Engineer: The site on FliT, a flagellar protein from Chitinibacter, poses a mixed problem. Its mostly helical surface sets greasy side chains among glutamines and a single acid, so a binder has to cover the grease while still giving the polar groups partners. Here are the two chains.

Target, FliT: MAVFEQTIAAHCALQQQLEYTLTLARTEQWDELHERVPALVAQMQSLPVALGGLNPAQQQQLAVCIQRTDELIQALQPVLQNWQTELARLLSNLNTEQKVHNAYQVRF
Starting binder, a nanobody: QVQLVESGGGLVQPGRSLRLSCAASGYLIRLRAMAWYRQAPGKQRELVASITGNGRTDYADSVKGRFTISRDNGKNTVYLQMNSLKPEDTAVYYCNVYGSNYWGQGTQVTVSS

Backbone model:
């Protein structure tokens, strides 16, 4: 699969996961949402970077795709920041009560 | 509303160094690849350096070995360390969420004797 098509596919797959996660938030399925967040963040962080050599149609298709991805990420940001705050609170409690090592150091 | 604000530009002599900063608000930059572009007068904007959310970097051939892109996700800030500056590095430098319409206003870098 050519790098352009792979990049579009990576964005499409991420968009499906972002939309599903937003649905979990809207329907208040917080446990499933929180279990999915680390993988979702890793997927966002691994998106391919810019490509050279694109023709005008490819440039336009990619721009539209990226815009949609960023709209979904912006919609999810409050959910991710709330999760980060809750994780920090839980890690503070664990440090006080036990010798559990830092399994919860997932950062956004 | 997404804002990207570049700073750190200036007038410097060839061979000197500058460090550019891009402070972001309204967007968690750790989630996306970030890039520095530059535009000299009368030329098209060109990619200078990029860094993915997981830290992989890439550079234009003209700056490899002299420039280093980095990020501080805790400060929501991207940097461009520019060493061994040359007159051909003179340009307005822009920060961008990779591929998006989110751009900063730019910071001028002028390398001149």
């Amino acid at each position: 699969m050519a790098v352009f098509e792979q990049t579009i596919a990576a964005h499409c797959a991420l968009q499906q996961q972002l939309e599903y996660t937003l649905t979990l938030a809207r329907t208040e399925q917080w446990d499933e949402l929180h279990e999915r967040v680390p993988a979702l963040v890793a997927q966002m962080q691994s998106l391919p970077v810019a490509l050279g050599g694109l023709n005008p149609a490819q440039q336009q298709q990619l721009a539209v795709c990226i815009q949609r991805t960023d709209e979904l990420i912006q919609a999810l940001q409050p959910v991710l920041q709330n999760w980060q705050t809750e994780l920090a609170r839980l890690l503070s409690n664990l440090n006080t009560e036990q010798k559990v090592h830092n399994a919860y150091q997932v950062r956004f | 509303q997404v804002q990207l604000v570049e700073s750190g530009g200036g007038l410097v002599q060839p061979g000197r160094s500058l460090r550019l900063s891009c402070a972001a608000s309204g967007y968690l930059i750790r989630l996306r690849a970030m890039a520095w572009y530059r535009q000299a007068p009368g030329k098209q904007r060109e990619l200078v350096a990029s860094i993915t959310g997981n830290g992989r970097t890439d550079y234009a051939d003209s700056v490899k070995g002299r420039f280093t892109i980095s990020r501080d996700n805790g400060k929501n800030t991207v940097y461009l360390q520019m060493n061994s500056l040359k007159p051909e590095d003179t340009a307005v430098y822009y920060c961008n969420v990779y591929g998006s319409n989110y751009w900063g206003q730019g910071t001028q870098v002028t390398v001149s004797s």

How does the starting design meet that surface?

Analyst: Mainly through CDR1. The binder's L31 sits in a greasy patch made by the target's V41, M44, I73 and L80. Its R32 forms a salt bridge with the target's D70, and Y27 hydrogen-bonds to the same acid. The backbones of G26 and L28 bond to Q77, and that of R30 to Q45. In CDR2, G53 pairs backbone to backbone with Q45. In CDR3, Y98 covers V49 and A50, while Y102 reaches D70 and Q74. All of this is computed, not measured: a model predicts the interfaces and scores them, and real binding remains unknown.

Engineer: The first round is one substitution in CDR2, R56->L. R56 only grazes the target's S46. What happens?

Analyst: It scores far below the starting design, which stays the current lead. The model finds no dependable placement for L56. Leucine gives up arginine's charge, but so slight a contact doesn't explain so large a drop.

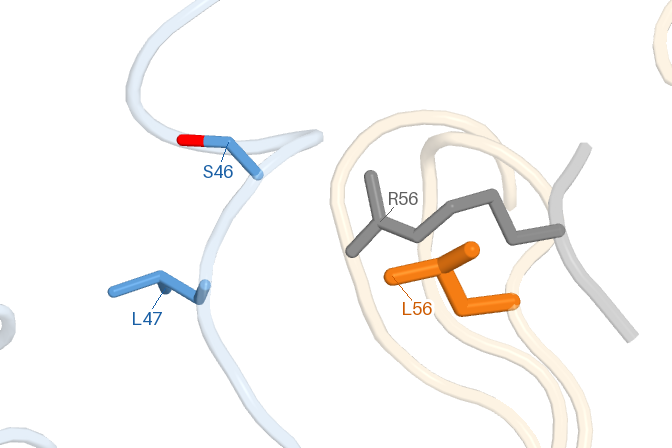
R56->L in close-up, with the old side chain gray, the new one orange, and the target's S46 and L47 blue. Here and below, any dashes link polar atoms that lie close in one sampled model; the text follows the consensus of the predictions, so the two can differ.

Engineer: Next, R30->L in CDR1. Besides its backbone bond to Q45, R30 lies along the target's R107 and F108, and its side chain bonds to the backbone of F108.

Analyst: Predicted affinity falls sharply, and L30 has no reliable pose. Leucine has no polar group to replace the side-chain bond to F108, which probably contributes.

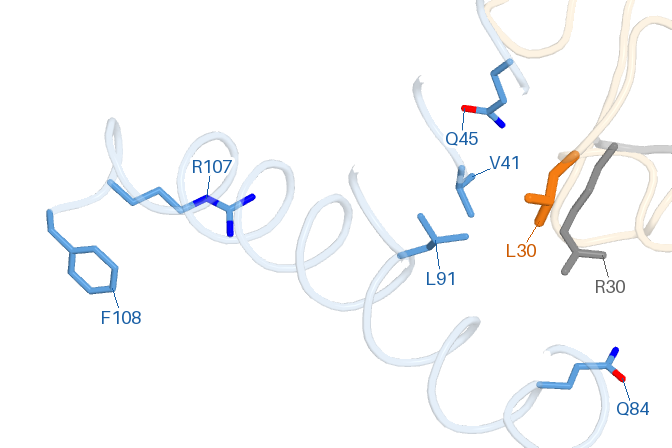
R30->L in close-up, with the target's V41, Q45, Q84, L91, R107 and F108.

Engineer: Then S50->D, in CDR2, where the serine lightly touches V49.

Analyst: The model rates it less likely to bind than the current lead, a plain loss rather than a drastic one. D50 isn't placed with confidence. A likely reason is that a negative charge gains nothing beside a greasy valine.

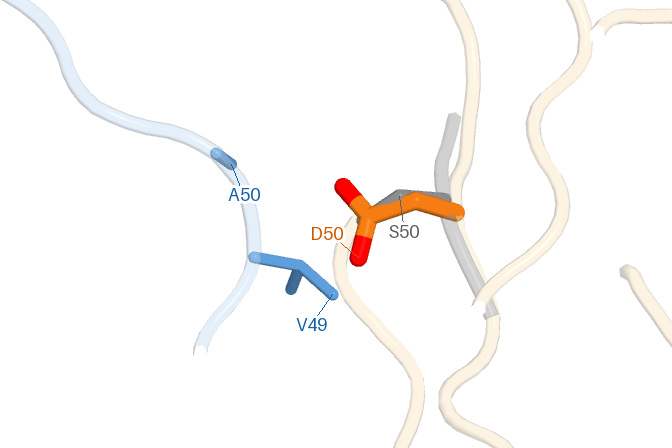
S50->D in close-up, with the target's V49 and A50.

Engineer: Three substitutions together now: Y27->W, D58->A and Y98->F. Y27 bonds to D70 and also covers I73 and Q74. D58 has no lasting contact. Y98 rests on V49 and A50, and its side chain bonds to the backbone of V49, A50 and L51.

Analyst: Together they are predicted to impair binding badly, and none of the three new residues is placed dependably. F98 lacks the hydroxyl that tyrosine uses for its bonds, which may hurt, but this round can't divide the blame.

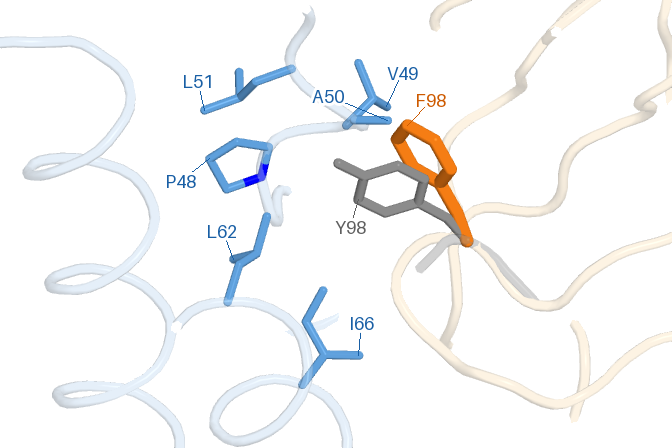
Y98->F, laid onto the earlier design's pose, with the target's P48, V49, A50, L51, L62 and I66.

Engineer: G26->R, at the start of CDR1. The glycine's backbone bonds to Q77.

Analyst: It scores far below the current lead, with no trustworthy position for R26. Arginine is large and charged where glycine has no side chain at all, so crowding is a fair guess.

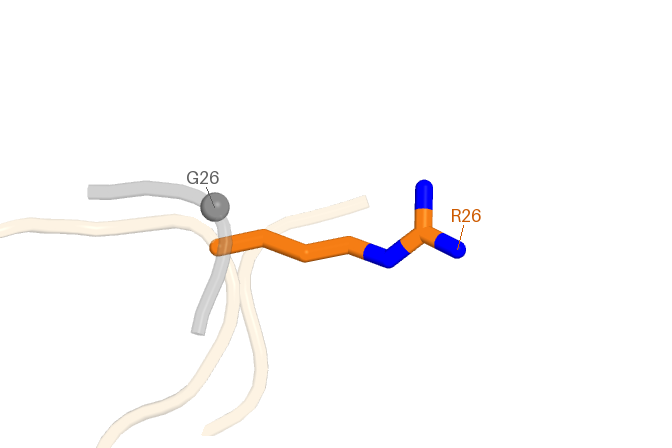
G26->R in close-up, with no target residue near enough to be drawn.

Engineer: Another triple: R30->I, G99->Y and S100->K. R30 has the Q45, R107 and F108 contacts already described. In CDR3, G99 brushes I66, and S100 brushes I66 and D70.

Analyst: The set is far less likely to bind, by the model, and all three residues lack a confident placement. Isoleucine, like leucine, can't make R30's side-chain bond, but the two bulkier CDR3 residues could matter just as much.

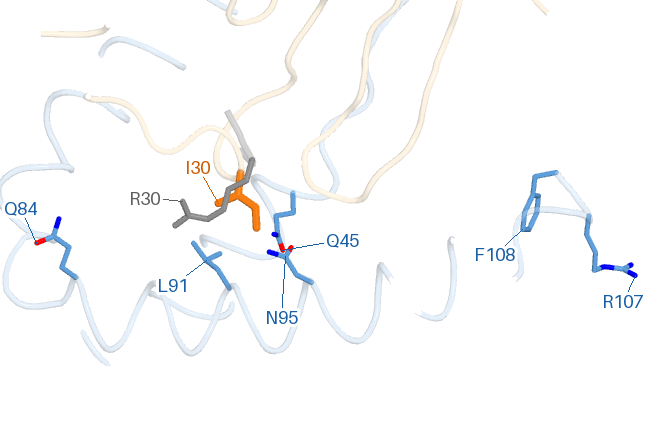
R30->I in close-up, with the target's Q45, Q84, L91, N95, R107 and F108.

Engineer: A33->M, also in CDR1. The alanine makes only marginal contact with V49.

Analyst: Predicted affinity drops a long way. Methionine is greasy enough for V49, yet M33 gets no reliable pose. Its extra size may be the trouble.

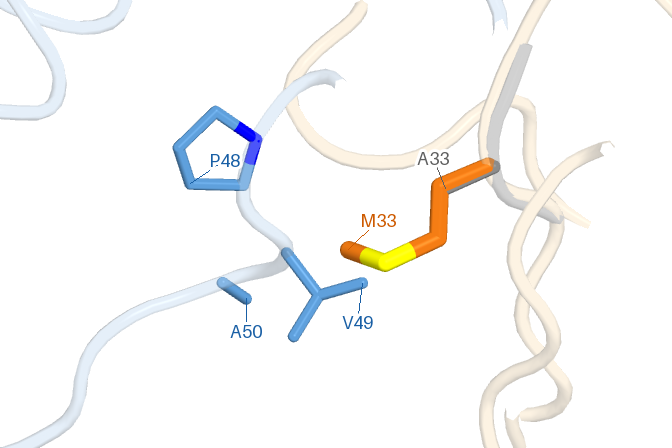
A33->M, laid onto the earlier design's pose, with the target's P48, V49 and A50.

Engineer: Now G26->L, L28->G and G53->Y in one round. The backbones of G26 and L28 bond to Q77, and L28's side chain also covers Q77 and Q81. G53 pairs with Q45 through its backbone.

Analyst: Binding is predicted to suffer heavily, and the model can't settle where any of the three sits. L28->G removes a side chain that was in contact, while the other two add bulk in place of glycine. The shares can't be separated.

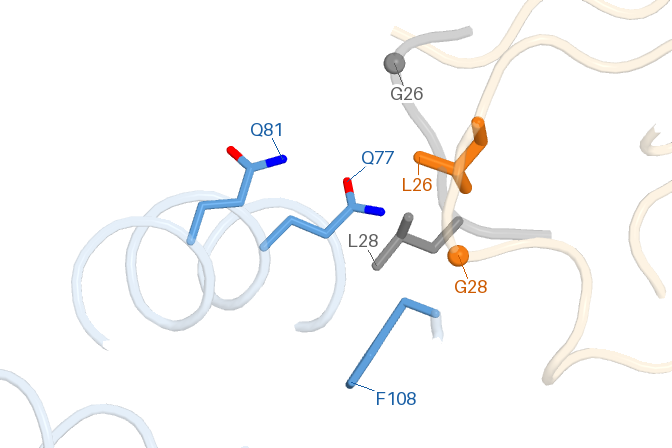
L28->G and G26->L in close-up, with the target's Q77, Q81 and F108.

Engineer: Three more on the starting design, which is still the lead: R30->Y, N54->T and Y102->H. R30 touches Q45, R107 and F108 as before. N54, in CDR2, skims Q45 and S46. Y102 lies against D70 and bonds to Q74.

Analyst: This one scores above the current lead, so all three carry forward. Y30 keeps the backbone bond to Q45 and now covers V41. T54 still skims Q45, and H102 bonds to both D70 and Q74, though Y27 loses its contact with I73. Tyrosine's ring plausibly suits greasy V41, but the gain belongs to the trio until something isolates it.

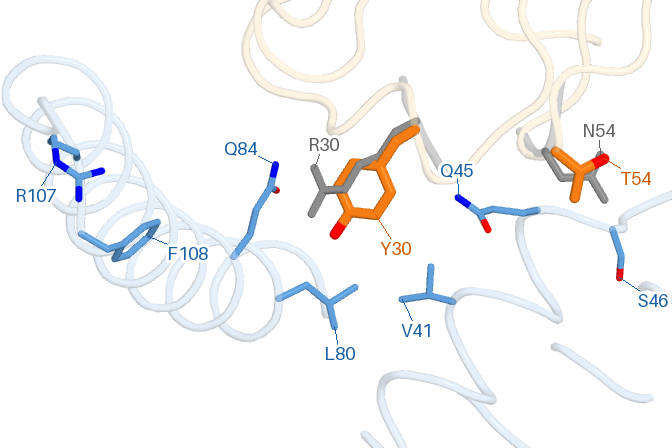
R30->Y and N54->T in close-up, with the target's V41, Q45, S46, L80, Q84, R107 and F108.

Engineer: On that new lead, Y30->L, L31->A and D58->E together. Y30 covers V41 and holds Q45 through its backbone. L31 fills the patch of V41, M44 and L80. D58 again touches nothing steadily.

Analyst: It scores below the lead, clearly though not drastically. L30 has no lasting contact, A31 keeps only M44, and E58 reaches nothing. Alanine is too small to fill leucine's space, a probable factor, but the whole pose also shifts, so the cause stays shared.

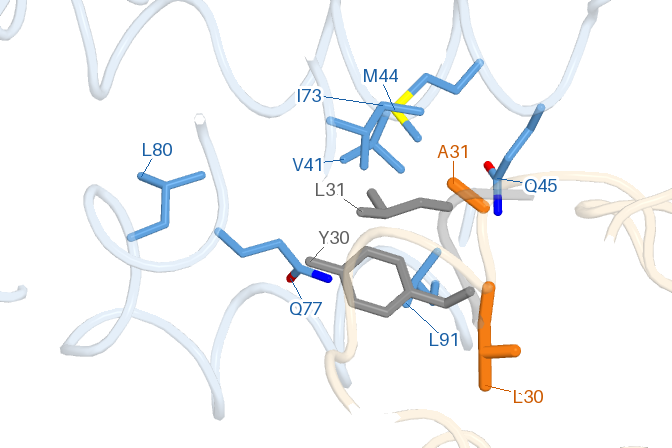
L31->A and Y30->L in close-up, with the target's V41, M44, Q45, I73, Q77, L80 and L91.

Engineer: Y30->R alone, then, which puts the original arginine back while T54 and H102 stay. Y30 still has V41 and Q45.

Analyst: It is predicted to impair binding severely, and R30 has no dependable pose. That isolates the position: in this lead, tyrosine is strongly favored over arginine. Arginine lacks the aromatic ring that covers V41, which may be why.

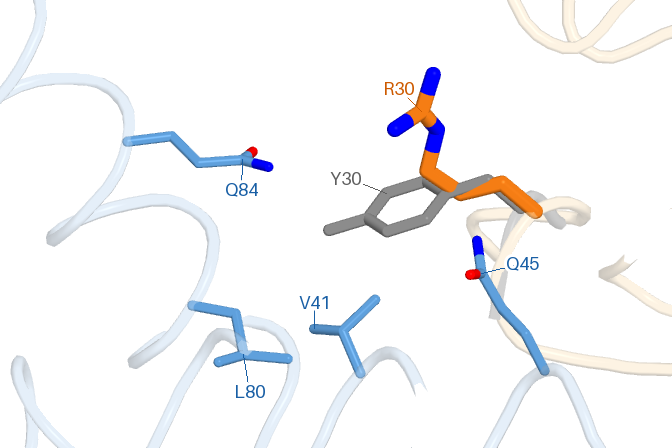
Y30->R in close-up, with the target's V41, Q45, L80 and Q84.

Engineer: G53->T in CDR2. In this lead the glycine makes only slight contact with Q45.

Analyst: Far below the lead again, with T53 not confidently placed. Even a modest side chain seems to be too much here.

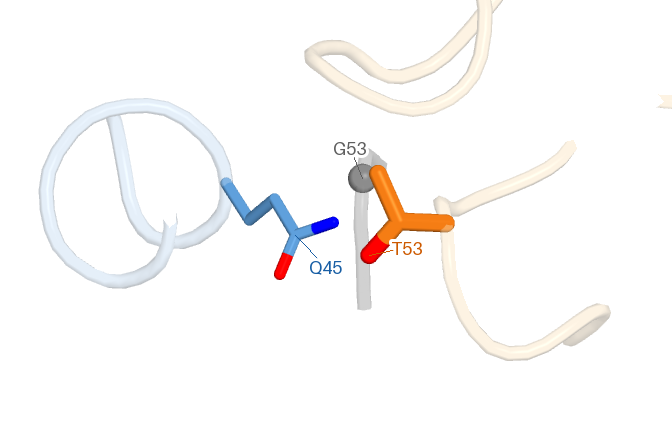
G53->T in close-up, with the target's Q45.

Engineer: Y98->K in CDR3. Y98 covers V49 and A50, and its side chain bonds to the backbone of A50.

Analyst: By the model, binding becomes much less likely, and K98 finds no settled position. Lysine trades an aromatic ring for a charge beside two nonpolar residues, a probable mismatch.

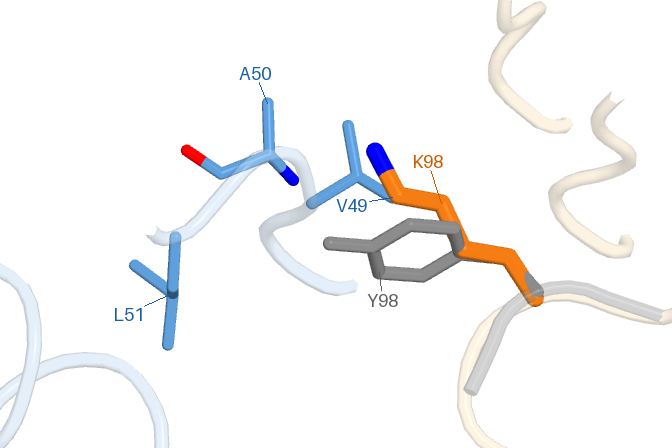
Y98->K, laid onto the earlier design's pose, with the target's V49, A50 and L51.

Engineer: H102->Y, restoring the original CDR3 residue. H102 bonds to D70 and Q74.

Analyst: Predicted affinity rises, and Y102 joins the lead. It keeps the bond to Q74 and lies against D70. Elsewhere V2 now meets Q74, and Y27 regains I73. The larger tyrosine ring may simply cover more surface. It also means histidine was probably not what helped the earlier trio.

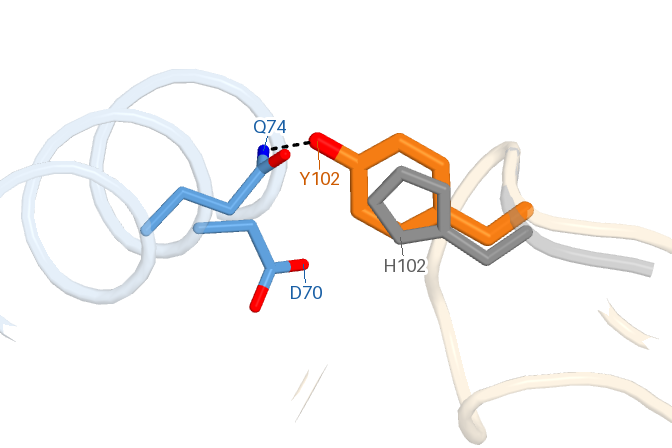
H102->Y in close-up, with the target's D70 and Q74.

Engineer: Y30->S on the updated lead. Here Y30 holds Q45 through its backbone, bonds to Q84 and rests on F108.

Analyst: It falls far below the lead. S30 keeps the Q45 bond, and its side chain bonds to the backbone of F108, but Q84 is lost. So are V2's contact with Q74 and Y27's packing against D70 and I73. Serine is polar but small and has no ring, so it probably covers too little.

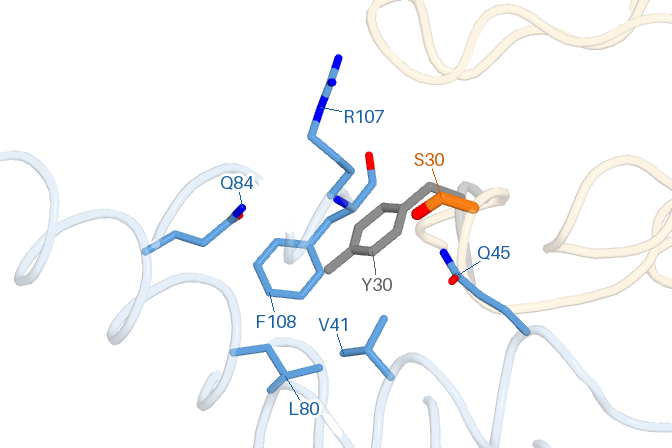
Y30->S in close-up, with the target's V41, Q45, L80, Q84, R107 and F108.

Engineer: T52->N in CDR2. In this lead T52 has no lasting contact with the target.

Analyst: It is predicted to improve binding, so N52 carries forward. The new contacts don't explain it: N52 just reaches Q45, and V2 loses Q74.

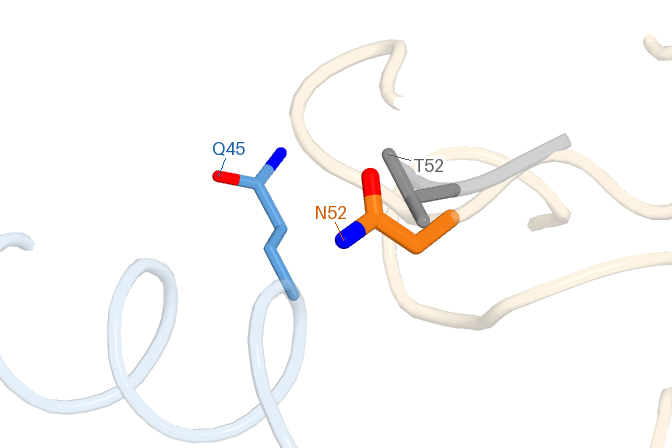
T52->N in close-up, with the target's Q45.

Engineer: G99->Y by itself, in CDR3. G99 lightly touches V49 and I66.

Analyst: The score collapses relative to the lead, and Y99 can't be placed reliably. A large ring where glycine had no side chain probably crowds the site.

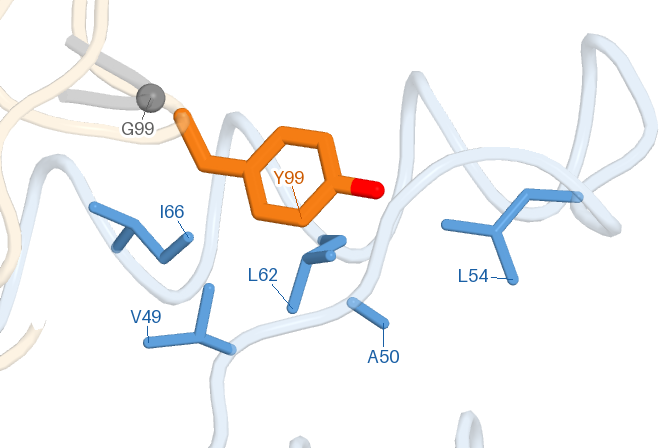
G99->Y in close-up, with the target's V49, A50, L54, L62 and I66.

Engineer: Its neighbor, S100->T. S100 makes marginal contact with I66 and D70.

Analyst: Much less likely to bind, by the model, even though T100 sits more firmly against D70 and Y30 gains V41. In exchange, Y27 no longer lies on D70 or I73, and L31 loses I73. The one extra methyl group may disturb those neighbors.

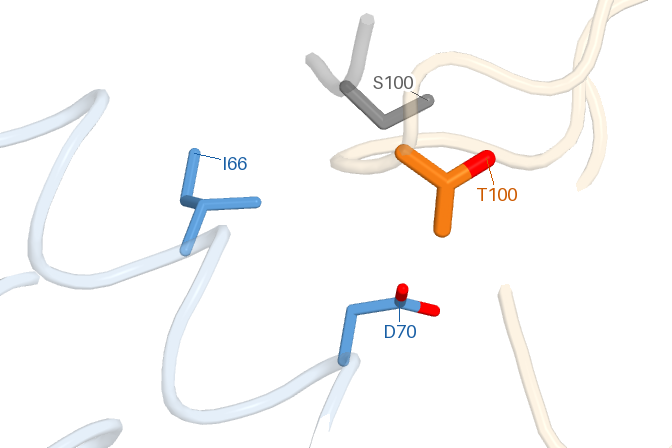
S100->T in close-up, with the target's I66 and D70.

Engineer: And Y27->W alone. Y27 bonds to D70 and covers D70, I73 and Q74.

Analyst: Predicted affinity falls steeply, and W27 has no confident pose. Tryptophan is aromatic too, but it is bulkier and lacks tyrosine's hydroxyl, so size, polarity or both could be at fault.

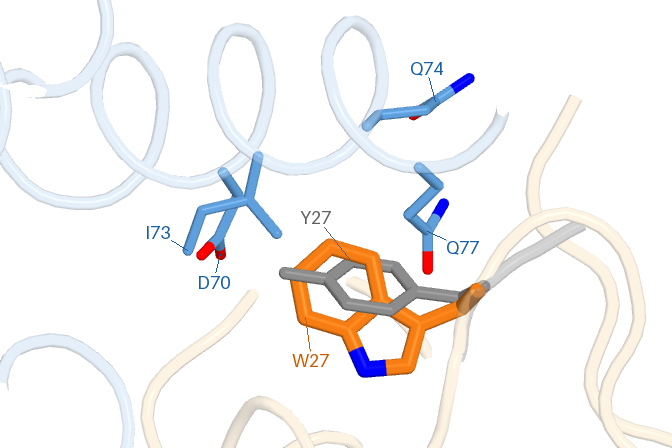
Y27->W in close-up, with the target's D70, I73, Q74 and Q77.

Engineer: Which design stands at the end, then?

Analyst: The lead set by T52->N. It differs from the start by R30->Y, T52->N and N54->T, and it scores far above it, with a confidently predicted interface. Y30 now bonds to Q45 through its backbone and to Q84.

Final design: QVQLVESGGGLVQPGRSLRLSCAASGYLIYLRAMAWYRQAPGKQRELVASINGTGRTDYADSVKGRFTISRDNGKNTVYLQMNSLKPEDTAVYYCNVYGSNYWGQGTQVTVSS

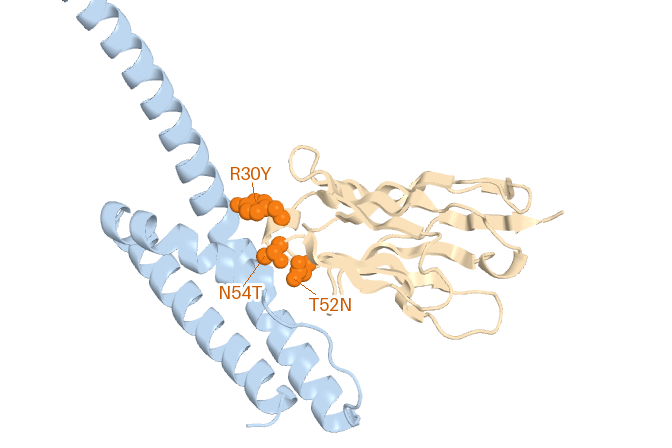
The whole final complex, with the target pale blue, the binder pale orange, and the side chains that differ from the start as orange spheres.

Engineer: What does this target want from a binder?

Analyst: The predictions favor a CDR1 that supplies both grease and polarity. Position 30 wants tyrosine: arginine and serine each score far lower in its place, and leucine and isoleucine do poorly wherever they appear. Position 27 also wants tyrosine, beside D70 and I73, and not tryptophan. L31 fills the greasy patch and R32 pairs with D70, but alanine at 31 was only tried in company, and 32 was never changed.

In CDR3, tyrosine suits 98, against V49 and A50, where lysine fails alone and phenylalanine fails in a group. Tyrosine also beats histidine at 102, near D70 and Q74.

Small residues are favored at 26, 33, 53, 99 and 100, where every larger one tried scores far lower, some of them only in combination. In CDR2, asparagine at 52 helps for reasons the contacts don't show, threonine at 54 is untested alone, and R56 is best kept. Avoid adding bulk at the tight positions, an acid at 50, or a charge in place of the tyrosines at 30 and 98.